# Substitutions in a nanobody against a CheY-like receiver domain

The target is a CheY-like response regulator receiver domain protein from *Novosphingobium*.

Target sequence: MTATIKEPPLVLVVEDGLLVAMAIEDALLERGFGVQVATTLARAEEIITQNLPQAALLDLQLPDGHSVELARRLHEAGCRVAISSALDSGEVFESCHFAARFGKPASPDLLADWVASVTDAGMPNPACPSPGTG

Starting nanobody, numbered sequentially: QVQLQESGGGLVQAGGSLRLSCAASGNISSINAMGWYRQAPGKERELVAGINSYGIINYADSVKGRFTISRDNAKNTVYLQMNSLKPEDTAVYYCAVGTTARIGREEDYDYWGQGTQVTVSS

Structure prediction before any mutation:
Amino acid sequence: MTATIKEPPLVLVVEDGLLVAMAIEDALLERGFGVQVATTLARAEEIITQNLPQAALLDLQLPDGHSVELARRLHEAGCRVAISSALDSGEVFESCHFAARFGKPASPDLLADWVASVTDAGMPNPACPSPGTG
Amino acid sequence: QVQLQESGGGLVQAGGSLRLSCAASGNISSINAMGWYRQAPGKERELVAGINSYGIINYADSVKGRFTISRDNAKNTVYLQMNSLKPEDTAVYYCAVGTTARIGREEDYDYWGQGTQVTVSS
Repeated sequence: MTATIKEPPLVLVVEDGLLVAMAIEDALLERGFGVQVATTLARAEEIITQNLPQAALLDLQLPDGHSVELARRLHEAGCRVAISSALDSGEVFESCHFAARFGKPASPDLLADWVASVTDAGMPNPACPSPGTG
Repeated sequence: QVQLQESGGGLVQAGGSLRLSCAASGNISSINAMGWYRQAPGKERELVAGINSYGIINYADSVKGRFTISRDNAKNTVYLQMNSLKPEDTAVYYCAVGTTARIGREEDYDYWGQGTQVTVSS
């Protein structure tokens, strides 16, 4: 039997609500992804000095700031980025037009499906993914 | 055009350490990503570690905790500190640099060194 075991693609989840983060993690694990969770920007910054995730799901608002700059740096490094935000945060989101945007509350399955769609195809990473231009 | 000069490879006993260096010269203002790949006989070339100008780092799972990538921007040099070496780390190690901040894929790197042999004896 020739088994080629593909390393699971890593997904970074930055979400200050631990129970919400665990639900998202479960949905991603069900789809075969590796997951790392951060509840703050500071922790996310530590993680990315060890791992470049293939995709990142970021709350826009975190206890220690907005995730806009983290999102940009991850995007420039080749990571596919989605930002979850309250419906009234459009102006803050303007500088993150490269990222997919999800209004809160977003279902963990919806987020995990998005991750699967952008990591499995090997597609070029355009400056503005379609769902994130909004 | 970028030229890469690797150094630091060699023969070492299991459990030992080596430090690889790779100095970039030429059109160095265009360099962003720097990294190390390796290829063992009969295997595909694989990522060992990459780092970009933002300090985002990507390690292969097999080396995490044992290897450390770092860079000295003043010298345009990337280093790979390899500790707790195992026979499975035996490979030709290639330095690679790219002109974008992307560090995750082999095609993100535009210039490659000739490689340096690392051999870890049991």

All structures and binding outcomes here are computer predictions, not measurements.

## Y54->D, G104->Q

Q: Does this mutant weaken or strengthen the nanobody's association with the target?

A: It is predicted to weaken it greatly. In CDR2, Y54 hydrogen-bonds to target R72 and E76 and lies against R73, while G104 in CDR3 grazes target L52. The mutant has no reliable pose, and neither substitution is tested alone, so the cause is unclear.

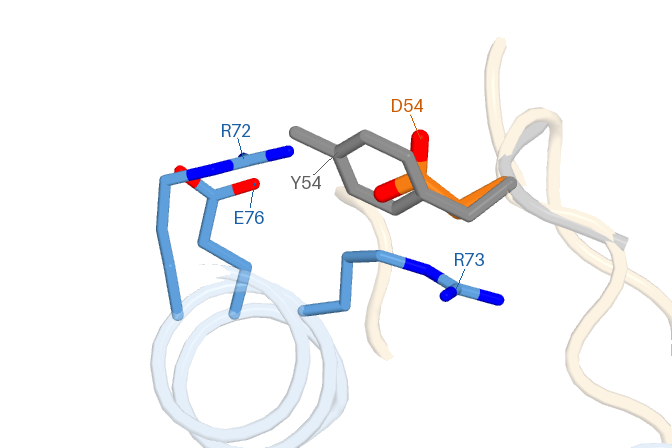
Y54->D beside target R72, R73 and E76, with the old side chain gray, the new orange and target residues blue. Dashes in these pictures mark polar contacts in a single prediction; the discussion ignores those that don't recur across predictions.

## N58->Y, R105->I

Q: Is this mutant a stronger binder?

A: No, it is modelled as far weaker. N58 in CDR2 rests against target L52, while R105 in CDR3 has no lasting contact. Tyrosine may be too bulky here, though the mutant's placement is uncertain.

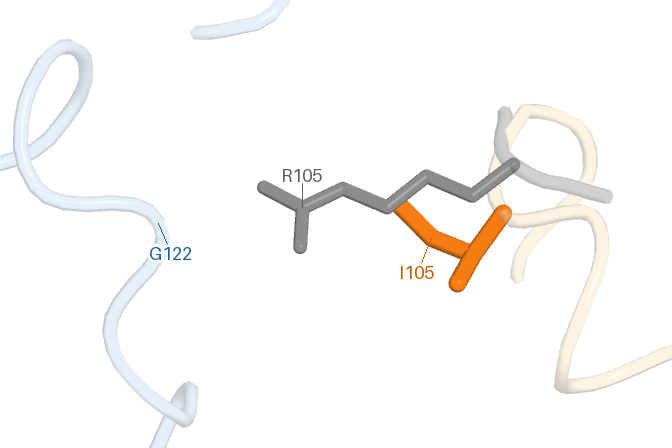
R105->I near target G122, overlaid on the earlier pose.

## G55->I, I56->V, N58->S

Q: Is this mutant stronger or weaker than the current lead?

A: Weaker, by prediction. G55 skims target T49, I56 nestles against target I48, R73 and A77, and N58 meets target L52. Shortening the latter two side chains could loosen this packing, but no dependable pose confirms it.

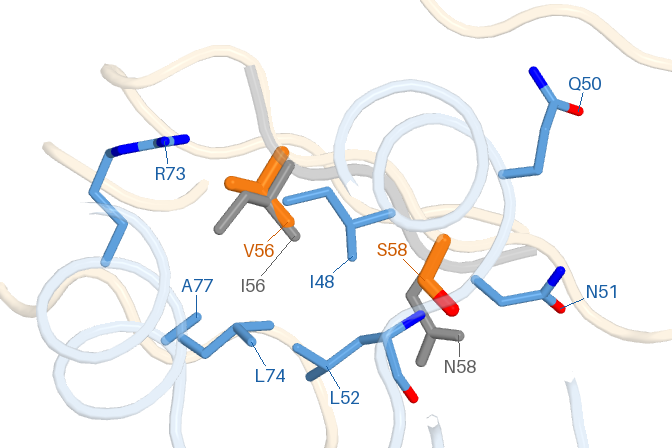
I56->V and N58->S near target I48, L52 and R73, overlaid on the earlier pose.

## G55->T, N58->Y, R105->N

Q: Is this mutant likely to gain or lose affinity?

A: A large loss is expected. Tyrosine again replaces the asparagine beside target L52, and again no convincing complex emerges. The repeat casts suspicion on Y58 without isolating it.

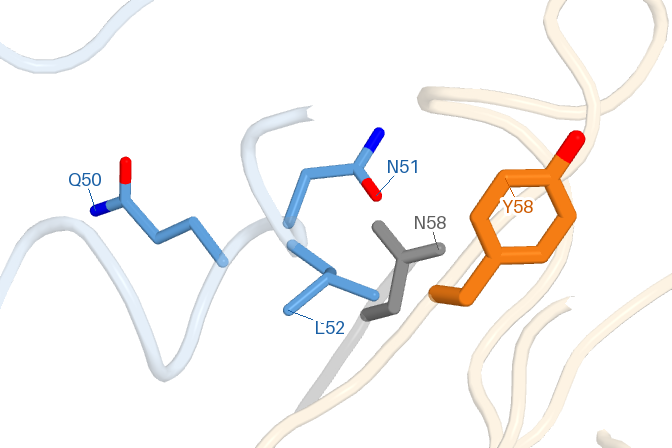
N58->Y beside target Q50, N51 and L52.

## N52->S, I56->T, I103->M

Q: Do these substitutions loosen or tighten the association?

A: They loosen it sharply in the model. Nanobody N52 only brushes target A77, but I103 sits against target L52 and pairs backbones with A77. Polar threonine may suit the greasy surroundings of I56 poorly, though an unresolved pose leaves the cause open.

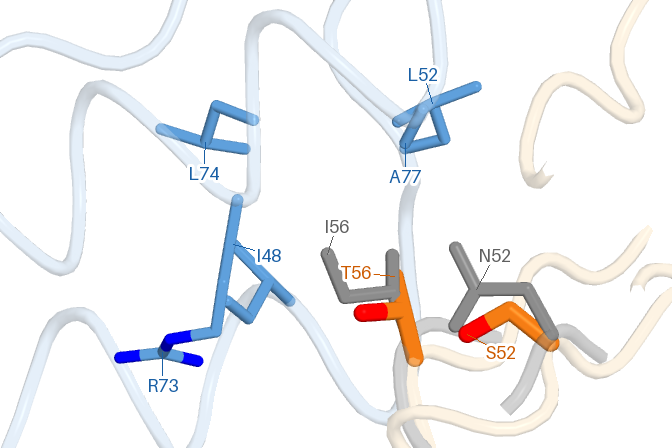
I56->T and N52->S near target I48, R73 and A77, overlaid on the earlier pose.

## I57->S, R102->Y

Q: Does this mutant bind more strongly?

A: No, predicted binding is much weaker. I57 forms backbone hydrogen bonds with target I48 and L52 and touches T49, while R102 lies along target A77 and G78. Serine might hold that backbone less firmly, but the mutant cannot be placed reliably.

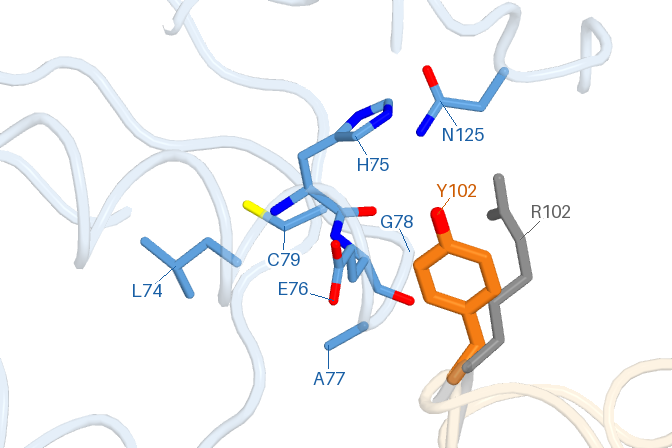
R102->Y near target E76, A77 and G78, overlaid on the earlier pose.

## N32->K, Y54->D, I57->P

Q: Which describes this mutant better, stronger or weaker?

A: Far stronger, as computed, and it replaces the starting design as the current lead. Proline has no backbone NH, and position 57 gives up its bond to target I48. It keeps the bond to target L52 and now touches Q50 as well as T49. Nearby, Y59 trades contact with target Q50 for a backbone hydrogen bond to N51, and framework K64 leaves target N51 for a salt bridge with E7. Proline's rigid ring may preshape this stretch.

D54 still meets target R73, but loses tyrosine's hydrogen bonds and sits near the like charge of target E76. K32, in CDR1, makes no stable contact. Proline is a plausible source of the gain, though unproven.

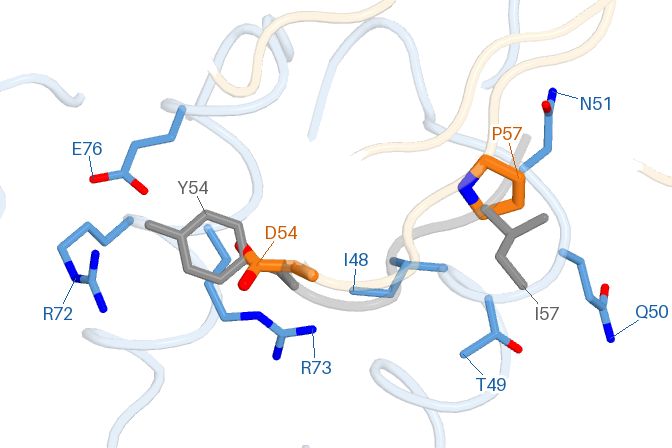
I57->P and Y54->D beside target T49, Q50, R73 and E76.

## S53->K, G104->Q

Q: Should this mutant gain or lose affinity?

A: It is expected to gain, and becomes the current lead. Neither old residue holds a steady contact. K53 now forms a salt bridge with target E76, perhaps offsetting repulsion from nanobody D54, and Q104 reaches target L52 and G78. Either could outweigh the loss of K64's bridge to target E7.

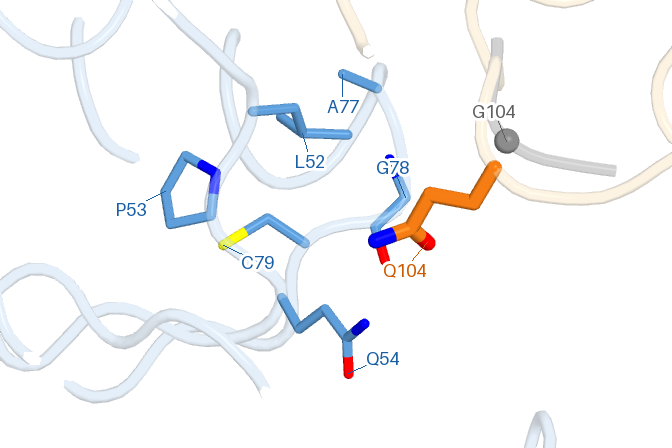
G104->Q beside target L52, Q54 and G78.

## G55->S, R105->N

Q: Does this pair weaken or strengthen the association?

A: It strengthens the predicted association, and both substitutions are carried forward. R105 only grazes target G122, and nanobody G55, S55 and N105 lack persistent contacts, so the effect may be indirect. K64 regains its bridge to target E7, and Q104 adds a hydrogen bond to the backbone of target G78.

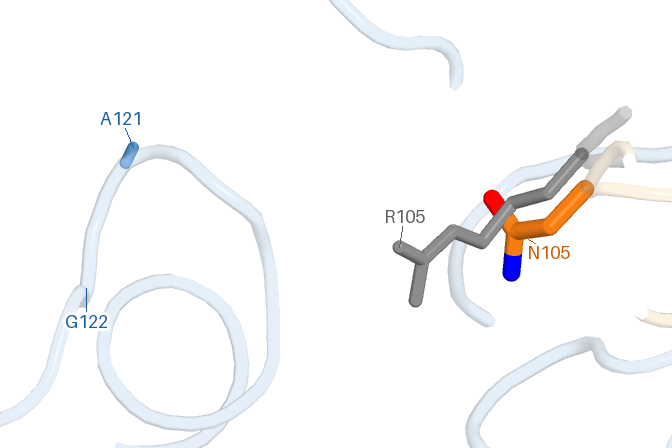
R105->N near target A121 and G122.

## I56->F, P57->V, I103->P

Q: Is this mutant a stronger binder?

A: No, it is predicted to be much weaker. In the current lead, I56 fits against target I48, L52 and R73, while P57 and I103 each bond to the target's backbone. Proline at 103 could disrupt the pairing with target A77, but without a trustworthy pose the three effects remain guesses.

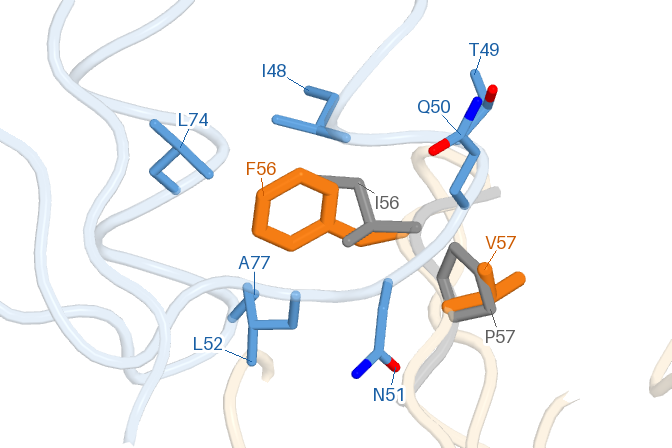
I56->F and P57->V near target I48, T49, Q50 and L52, overlaid on the earlier pose.

## N58->I, A101->Y

Q: Does this mutant bind more tightly or more loosely than the current lead?

A: Far more loosely, as computed. Position 58 still touches target L52, and 101, in CDR3, still touches target E76. However, K53 loses its bridge to E76, and Q104 lets go of target G78. The large tyrosine may crowd these neighbours.

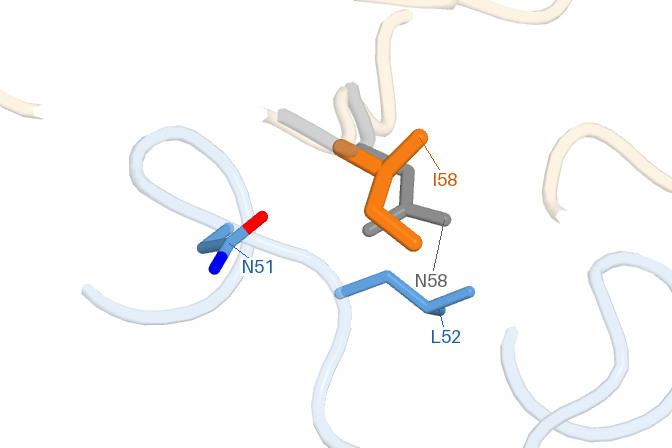
N58->I beside target N51 and L52.

## I56->R, P57->T

Q: Is affinity likely to rise or fall?

A: It is expected to fall steeply. Arginine brings a long, charged side chain to the spot beside target I48 and L52, and threonine removes the ring that meets target T49 and Q50. Either could hurt, though the model settles on no clear arrangement.

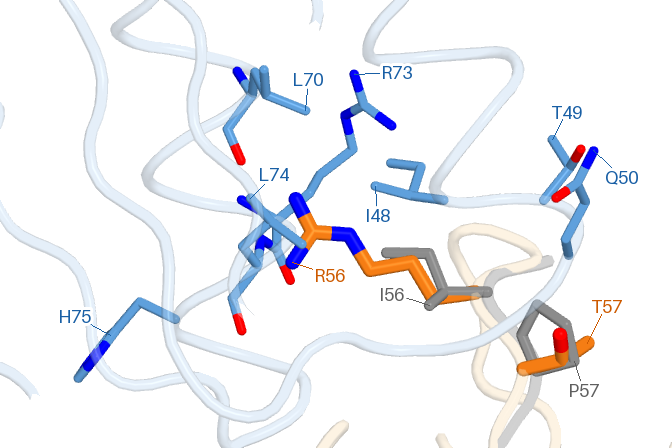
P57->T and I56->R near target I48, T49 and R73, overlaid on the earlier pose.

## D54->E, I56->E

Q: Do these glutamates strengthen or weaken the association?

A: They weaken it greatly, by prediction. Position 54 stays negative, as is nearby target E76, while 56 loses the hydrocarbon that suits target I48 and L52. Burying a charge there would probably be costly, but the mutant's contacts are uncertain.

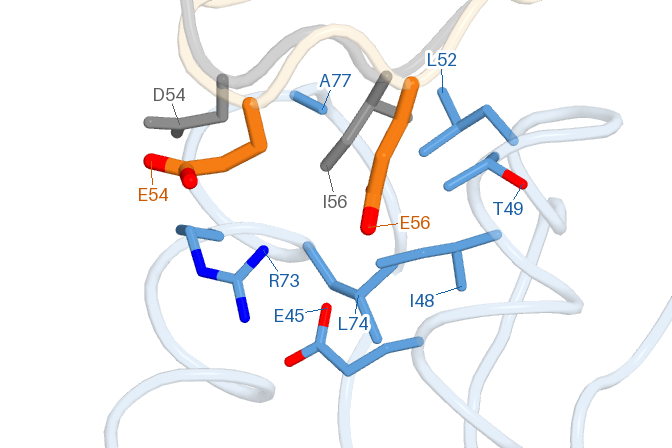
I56->E and D54->E near target I48, L52 and R73, overlaid on the earlier pose.

## P57->I, Q104->K

Q: Is this mutant a tighter binder?

A: No, it is modelled as far weaker. Isoleucine restores the backbone bond to target I48, but contact with Q50 disappears, as does Y59's bond to target N51. K104 touches target Q54 instead of L52 and G78. The recovered bond, and a new contact between I56 and target A77, apparently cannot repay these losses.

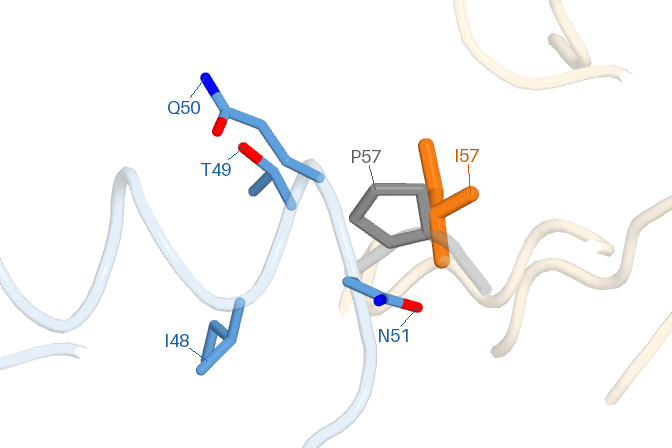
P57->I beside target I48, T49, Q50 and N51.

## N52->D, I56->V

Q: Is this mutant better described as stronger or weaker?

A: Much weaker, in the model. Aspartate puts a charge where nanobody N52 skims target A77, and valine trims a carbon from the side chain facing target I48, L52 and R73. Both are plausible costs, with no firm pose to distinguish them.

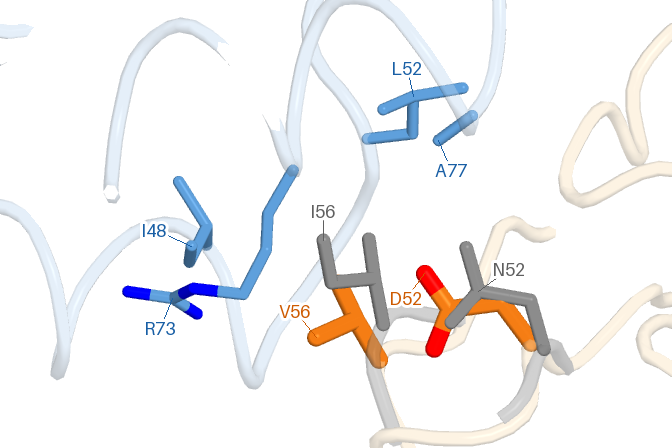
I56->V and N52->D near target I48, L52, R73 and A77, overlaid on the earlier pose.

## I56->F, E107->G

Q: Is this mutant likely to gain or lose affinity?

A: A loss is predicted. F56 keeps isoleucine's partners and also reaches target L74. Yet P57 parts from target Q50, N58 leaves target L52, and Q104 loses its hydrogen bond to target G78. The bigger ring may push its neighbours away. Position 107, in CDR3, has no lasting contact either way, though glycine could loosen the loop.

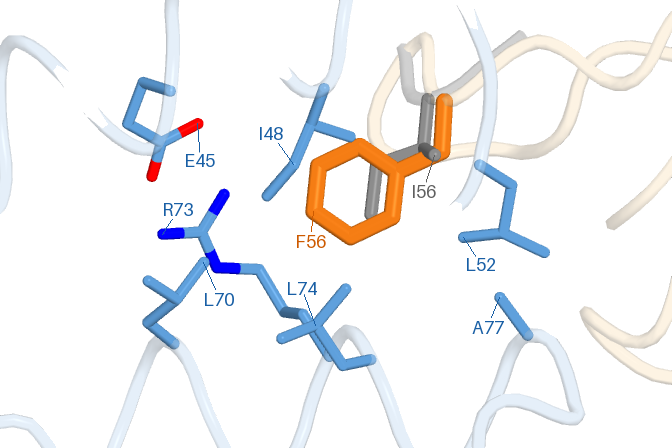
I56->F among target I48, L52, R73 and L74.

## P57->T, Q104->G

Q: Does this pair tighten or loosen the association?

A: It loosens the computed association greatly. T57 hydrogen-bonds to the backbones of target I48, T49 and Q50, but drops the bond to L52. I56 shifts from target L52 to A77, Y59 loses its bond to target N51, and K64 swaps its bridge with target E7 for a bond to N51. G104 merely brushes target L52 and A77. Both the rearranged CDR2 and the missing glutamine probably contribute.

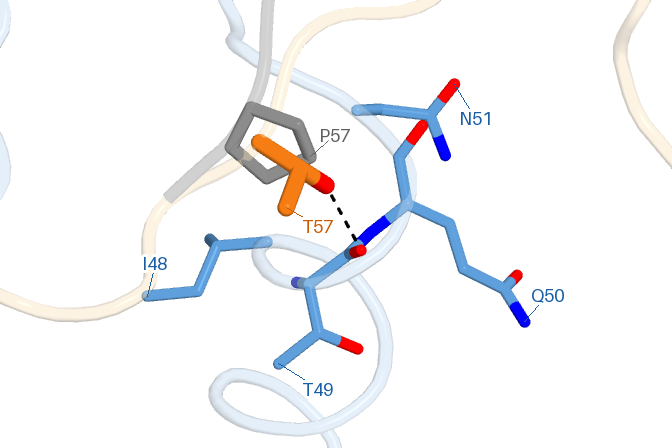
P57->T beside target I48, T49, Q50 and N51.

## The overall best design

The best design carries N32->K, S53->K, Y54->D, G55->S, I57->P, G104->Q and R105->N. It is predicted to bind far better than the starting nanobody, and its interface is modelled with confidence.

Final sequence: QVQLQESGGGLVQAGGSLRLSCAASGNISSIKAMGWYRQAPGKERELVAGINKDSIPNYADSVKGRFTISRDNAKNTVYLQMNSLKPEDTAVYYCAVGTTARIQNEEDYDYWGQGTQVTVSS

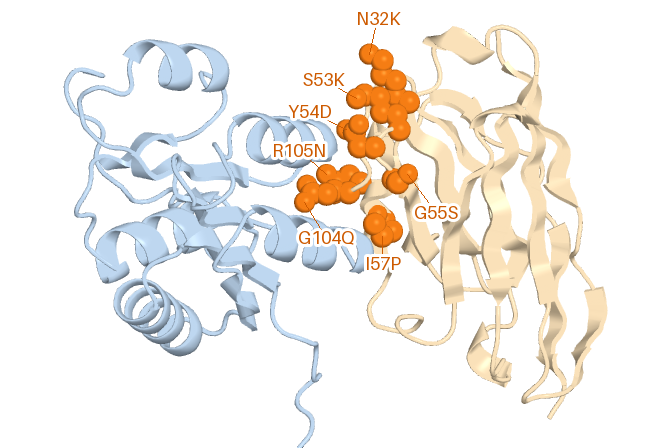
The final complex, with the target pale blue, the nanobody pale orange and the substituted side chains as orange spheres.

## What this target wants

The predictions favor a nanobody whose CDR2 and CDR3 meet around target L52. Isoleucine at 56 suits the patch formed by target I48, L52 and R73, and proline at 57 sits against target T49 and Q50 while bonding to the backbone of L52. In CDR3, R102 and I103 pair backbones with target E76 and A77, and glutamine at 104 reaches target G78. At the edges, lysines at 53 and 64 complement target E76 and E7.

The predictions disfavor smaller, aromatic, polar or charged replacements at 56, giving up proline at 57 or glutamine at 104, replacing N58 or I103, and tyrosine at 101 or 102. Every mutant combines substitutions, so these preferences are inferences from patterns rather than isolated effects.